# Designing a minibinder against a Hahellaceae polyketide cyclase

The target was a polyketide cyclase from Hahellaceae.

Target sequence: MHLLAKKRVRIERPTSVVFDYITDMECFPDWFPDVRDMQSGNKLAHGQVGKVYLETIKLPYGGTRQVRLIVRESIADRLFVTEAHFPPILPRMEVTFHELGDEDCAVDWQMFSRNQSFLVWLFLLPMVRRVMSRRASVAMLQLKQVLEAEVPAMQLFDETA

Starting binder: QHFLTKEEKEKLEDEKEDEKLLYIAIKIILALELKLAEAAGGDAAAEAAAEEEEDEEEKEEIKEFEGYSISQLFLMLIPLFLYWRSRL

Computed backbone of the complex, before any changes:
Amino acid sequence: MHLLAKKRVRIERPTSVVFDYITDMECFPDWFPDVRDMQSGNKLAHGQVGKVYLETIKLPYGGTRQVRLIVRESIADRLFVTEAHFPPILPRMEVTFHELGDEDCAVDWQMFSRNQSFLVWLFLLPMVRRVMSRRASVAMLQLKQVLEAEVPAMQLFDETA
Amino acid sequence: QHFLTKEEKEKLEDEKEDEKLLYIAIKIILALELKLAEAAGGDAAAEAAAEEEEDEEEKEEIKEFEGYSISQLFLMLIPLFLYWRSRL
Repeated sequence: MHLLAKKRVRIERPTSVVFDYITDMECFPDWFPDVRDMQSGNKLAHGQVGKVYLETIKLPYGGTRQVRLIVRESIADRLFVTEAHFPPILPRMEVTFHELGDEDCAVDWQMFSRNQSFLVWLFLLPMVRRVMSRRASVAMLQLKQVLEAEVPAMQLFDETA
Repeated sequence: QHFLTKEEKEKLEDEKEDEKLLYIAIKIILALELKLAEAAGGDAAAEAAAEEEEDEEEKEEIKEFEGYSISQLFLMLIPLFLYWRSRL
């Protein structure tokens, strides 16, 4: 596999909360850029190996494309791995969680290409790495912001004072 | 943030252009890999069976490139590669 991007972010919340949020991939559009929608594609629970999602991505020239994802590995509060069917890149996302304290978690986020083709390596990977690294930086910032927010947006109109 | 400097606006436009060119290259490489698999024969039949069940959308994405030869697809990649190299 070829590494496309690797980022680490520190999130000042319990590791289980961070894990539960990230493994609910229907929330992916809230923190990863250029994702329009993410819907469950089978009846398995979030975080279960074999769970399928149907991702709708925004294309750079307008329009959308649907991409299928599957959960390949999931170890509670430690590891979450998905693979996407998006040839020729064939992305694999690996997320590792490290408990630093009761309300302190480090998240290691990595994206790989499963395609070992010489063509992909020579012509695509240099620019894919550049684009993915920029997206990953935005994603980690947004992930931290969402998870460290004290009040979900829907609760704001329910507050009394 | 809507108060971007001129330099920040130009950087965002360059990033958008990079992504457009990357997606074009992604489609060309996909078309090229499918043609190379067809040319390889035996193992291509097993791979084609697995791929054909997966993605009518992928076939539609590369439909405009199906009429090009392997050589023509390679020639299309060269300007993209040189352009990207010049931007690094």

Every structure here was modelled, and every verdict on binding is a prediction drawn from those models, not a measurement.

## Helix 1 and the surface around target P60

The first mutant combined Y23E, L30M and E58K and was predicted to be damaging, so the starting binder remained the baseline. In binder helix 1, Y23 had rested against target L59 and P60 and hydrogen-bonded to target R65; glutamate kept only L59. Binder M30 added target P88, while K58, in binder helix 3, lost the hydrogen bond to target H85.

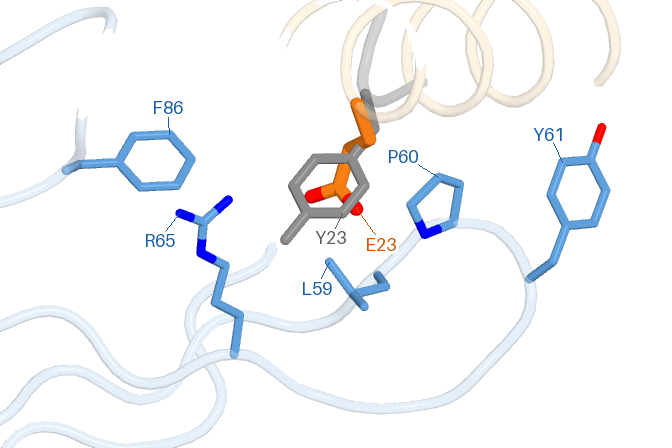
Y23E beside target L59, P60, Y61, R65 and F86, with the old side chain gray, the new one orange and target residues blue. In every panel, a dashed line is a polar contact in that particular model; the discussion ignores those that don't recur across predictions.

K20I was predicted to be tolerated, with no real change, and was not kept. Isoleucine met target P60 and Y61 just as lysine had, suggesting that this contact needed side-chain carbon more than charge.

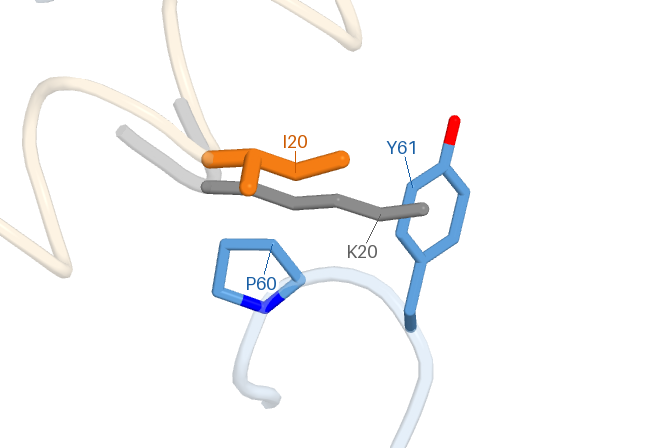
K20I with target P60 and Y61.

In binder helix 4, F81A was also predicted to be neutral, leaving the baseline in place. Even alanine reached target F123, so the ring seemed dispensable at this stage.

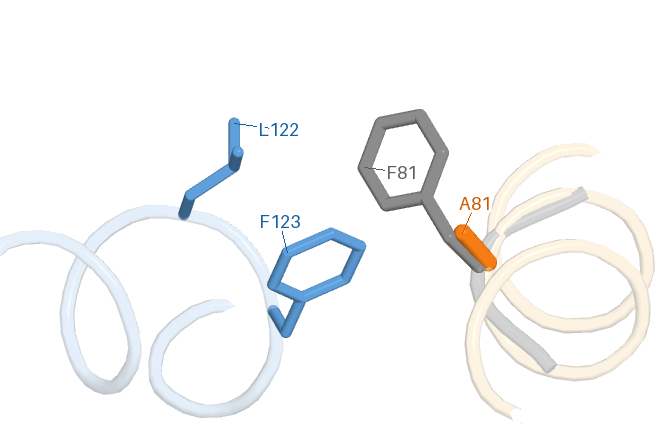
F81A with target L122 and F123.

For Y23T, the prediction was damaging. Threonine only grazed target P60 and lost L59 and R65, while binder E15 lost its salt bridge to target R134. As a lone edit, it implicated position 23 directly: a short, polar side chain apparently could not replace the ring.

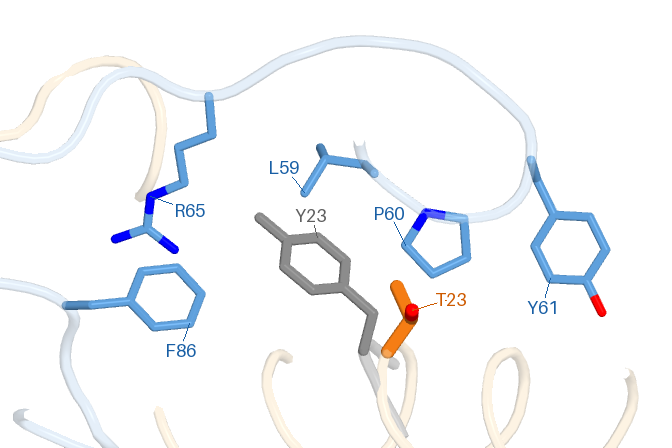
Y23T among target L59, P60, Y61, R65 and F86.

Together, Y23P, I29V and F74L were predicted to be damaging. Binder P23 retained only target P60, and proline may also have strained helix 1. Binder V29 and, in helix 4, L74 both lost target L119, so any of the edits could have contributed.

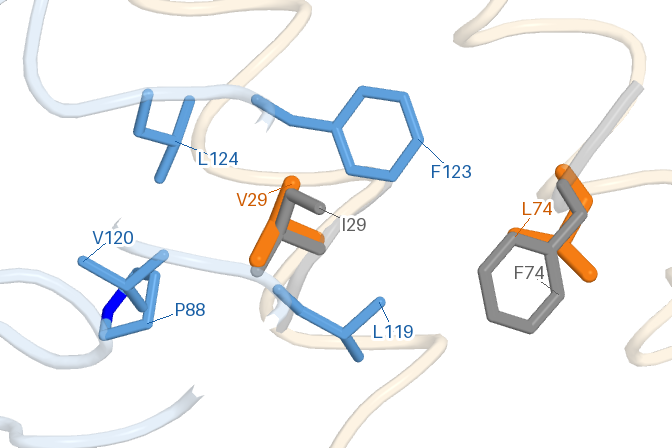
I29V and F74L near target P88, L119, V120, F123 and L124.

## The target's helical face and H85 edge

The mutant carrying E15Y, L22W and E54Q was predicted to be damaging. Binder Y15 traded the salt bridge with target R134 for a hydrogen bond to target D34, and Q54, in a binder loop, gave up the salt bridge with target R68. Despite its bulk, binder W22 met the same target M127, V128 and V131 as leucine. The lost charge pairs were a plausible cost, though none was tested alone.

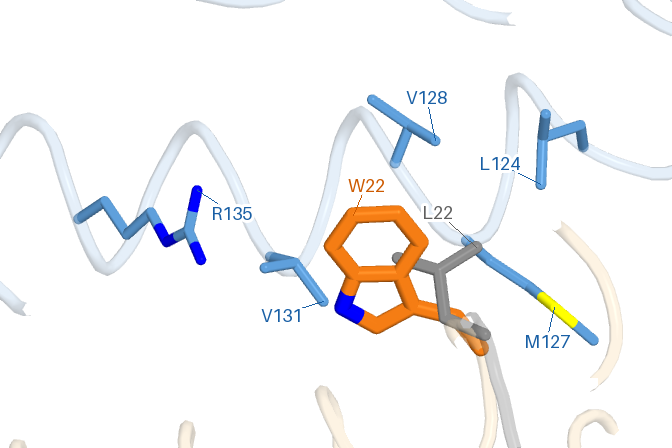
L22W against target L124, M127, V128, V131 and R135.

E58S came out as tolerated in the prediction, with no gain, and was set aside. Serine left target H85 and P87 and hydrogen-bonded to target R65, while binder D55 took up H85. This polar edge seemed able to swap partners.

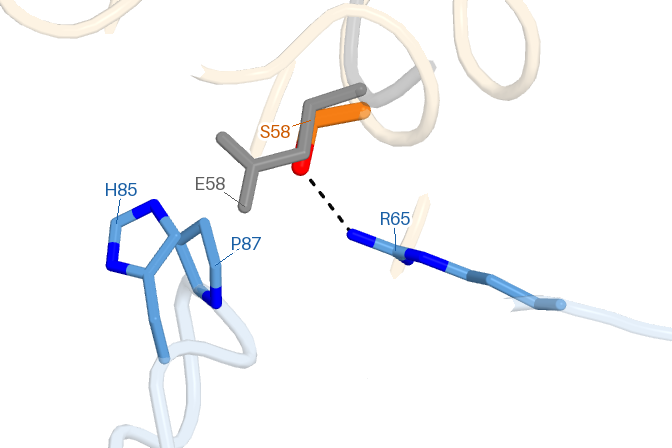
E58S with target R65, H85 and P87.

Combining Y23K, E57Q and E58D was predicted to be damaging. Binder Q57 preserved the hydrogen bond to the backbone of target Q66, and D58 formed a salt bridge with target R65. Binder K23, however, lost target L59 and brought a positive charge near target R135, making it the likeliest culprit.

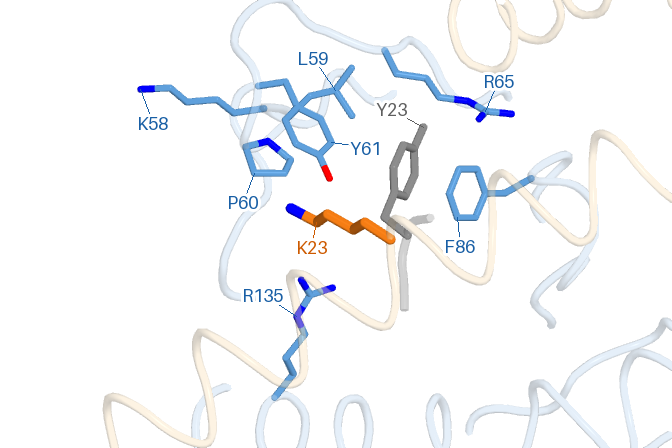
Y23K among target K58, L59, P60, Y61, R65, F86 and R135.

A25M was predicted to be advantageous and became the baseline. Alanine, in helix 1, had only brushed target L124, whereas methionine reached target M127. Binder L22 also gained target L124, and binder I78 gained target F123. The longer nonpolar side chain probably filled spare room against this hydrophobic face.

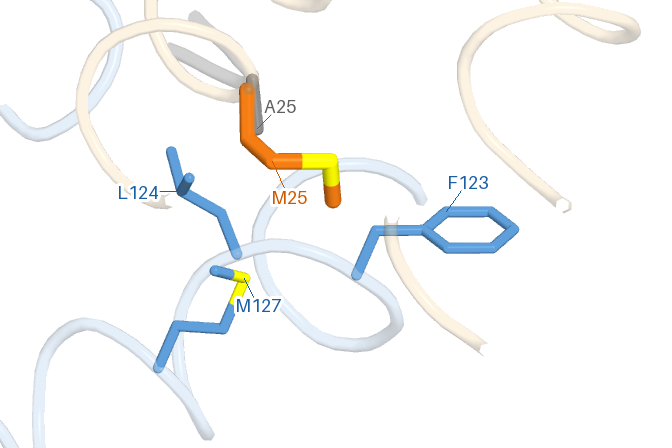
A25M with target F123, L124 and M127.

## The hydrophobic middle of helix 1

L22M, Y23L and M25E together were predicted to be severely damaging, and the A25M baseline stood. Binder M22 lost target L124, and L23 held only target P60. Binder E25 left target M127 and set a carboxylate against target L124, probably a costly place for a charge, although its share could not be separated from losing the ring at 23.

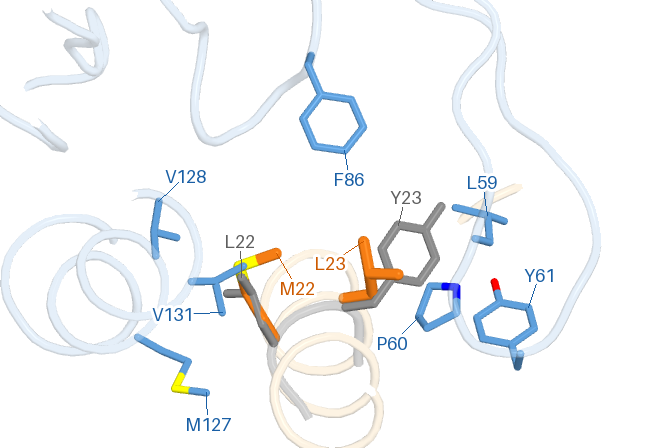
L22M and Y23L near target L59, P60, Y61, F86, M127, V128 and V131.

A damaging prediction also followed E15R, K20G and I26V. Binder R15 still touched target R134 but could no longer form the salt bridge. Binder G20 scarcely reached target P60, and glycine tends to destabilize helices. Binder V26 kept target L124 while exchanging I89 for P88.

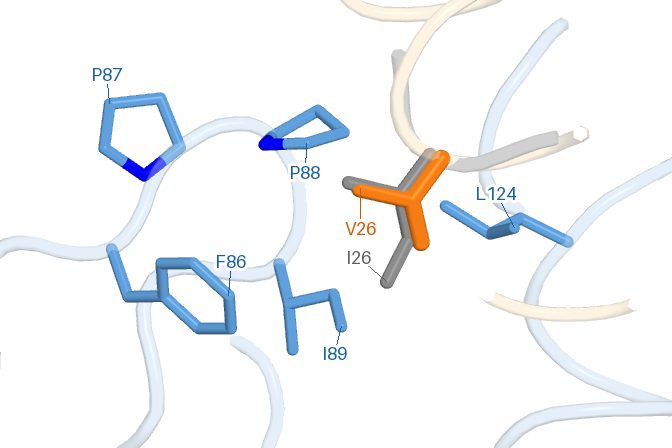
I26V with target F86, P87, P88, I89 and L124.

The combination of K16L, Y23F and L32Y was predicted to be advantageous and was carried forward. Binder L16 reached target P60, where lysine had made no lasting contact, and Y32 stayed on target L119. Binder F23 gave up the hydrogen bond to target R65 but nestled among target L59, P60, Y61 and F86. This suggested that the ring mattered more than tyrosine's hydroxyl, though the gain belonged to the edits jointly.

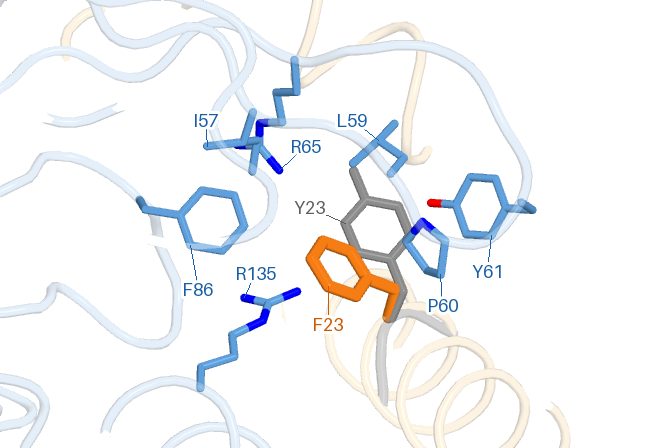
Y23F among target I57, L59, P60, Y61, R65, F86 and R135.

Against this baseline, E15L, F23L and K27R were predicted to be severely damaging. Binder L23 lost target Y61 and F86, and L15 could not pair with the charge of target R134. Binder K27 had been marginal at target Y61, and arginine found no stable partner. Removing the ring and the salt bridge together probably explained much of the drop.

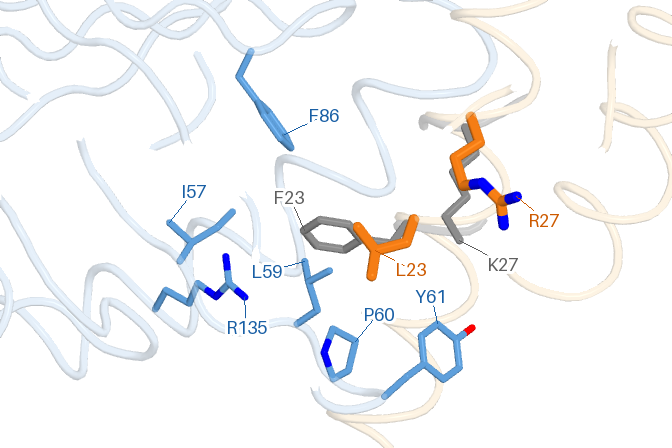
F23L and K27R near target I57, L59, P60, Y61, F86 and R135.

L22V, A50L and E58Q were jointly predicted to be advantageous, giving a new baseline. Binder V22 kept target M127 and V128 but released V131. Position 50, in binder helix 2, stayed clear of the target. Binder Q58 lay against target R65, without glutamate's salt bridge to it or its contacts with target H85 and P87. Elsewhere, binder I29 gained target V120 and L30 gained target P88. A subtle reseating of helix 1 was possible, but the contacts did not clearly explain the improvement.

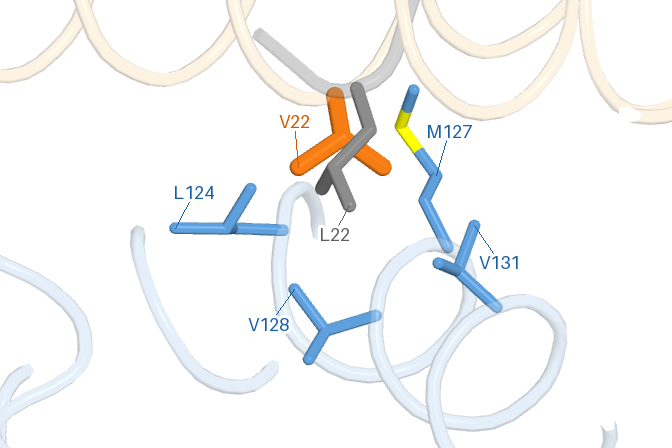
L22V against target L124, M127, V128 and V131.

## Around target R130 and R134

On its own, W84F in binder helix 4 was predicted to be damaging. Phenylalanine touched the same target P126, M127 and R130 as tryptophan, so the contacts offered no explanation. The larger indole may simply have covered them better.

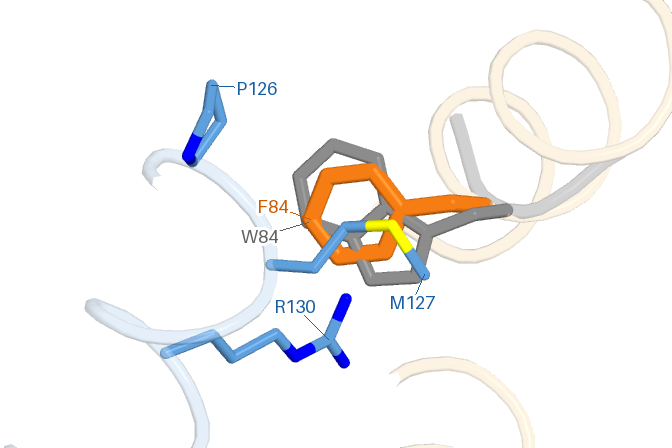
W84F with target P126, M127 and R130.

E17L, E19D and E54L were predicted to be tolerated, without benefit, and were not adopted. Binder position 17 remained out of contact. Binder D19 lost target V131 but formed salt bridges with target R134 as well as R135, still near the like charge of target D34. Binder L54 exchanged target R68 and H85 for P87, suggesting that the R68 salt bridge was not essential.

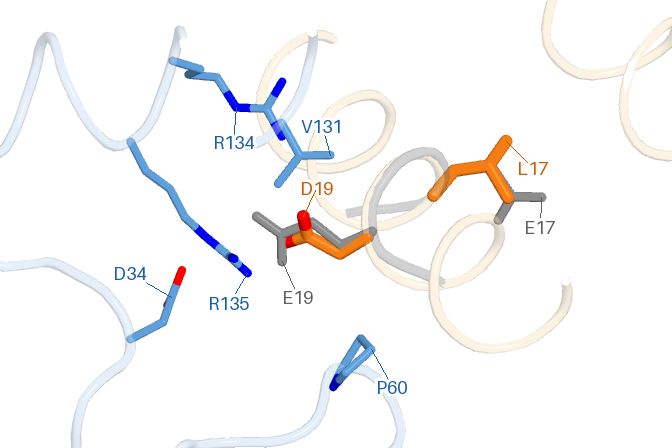
E19D and E17L with target D34, P60, V131, R134 and R135.

## What this target wants

The best design carried K16L, L22V, Y23F, A25M, L32Y, A50L and E58Q. It was predicted to bind far better than the starting binder, with a confidently modelled interface.

Final binder: QHFLTKEEKEKLEDELEDEKLVFIMIKIILAYELKLAEAAGGDAAAEAALEEEEDEEQKEEIKEFEGYSISQLFLMLIPLFLYWRSRL

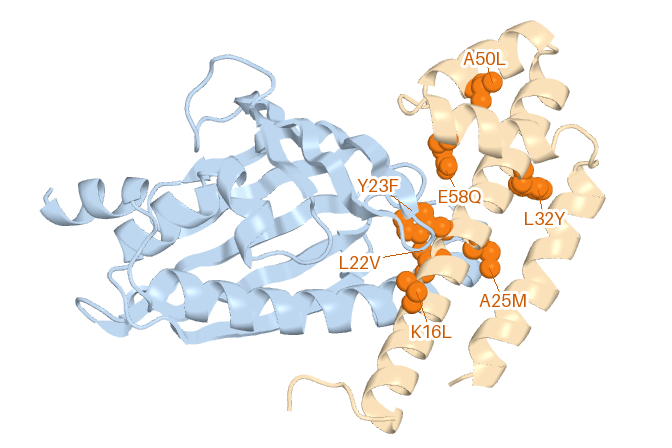
The final complex, with the target pale blue, the binder pale orange and side chains that differ from the start as orange spheres.

The predictions favored a hydrophobic core built on binder helix 1. Position 23 wanted an aromatic ring against target L59, P60 and F86; every mutant with a nonaromatic residue there fared worse. Methionine at binder 25, against target F123, L124 and M127, was the only edit to bring a predicted gain by itself. Aliphatic residues at binder 22, 26, 29 and 30 covered the rest of that face and the target loop around P88. In binder helix 4, tryptophan was preferred to phenylalanine at 84, whereas 81 accepted alanine in the starting design.

At the rim, the models favored acidic residues at binder 15, 18 and 19, facing target R130, R134 and R135, although E15 was only ever replaced alongside other edits and its salt bridge was absent from the final model. Binder 20, 54 and 58 were more forgiving. Above all, the predictions argued against removing the ring at 23 or shrinking W84 and, less directly, against placing charge in the hydrophobic core or proline and glycine in helix 1.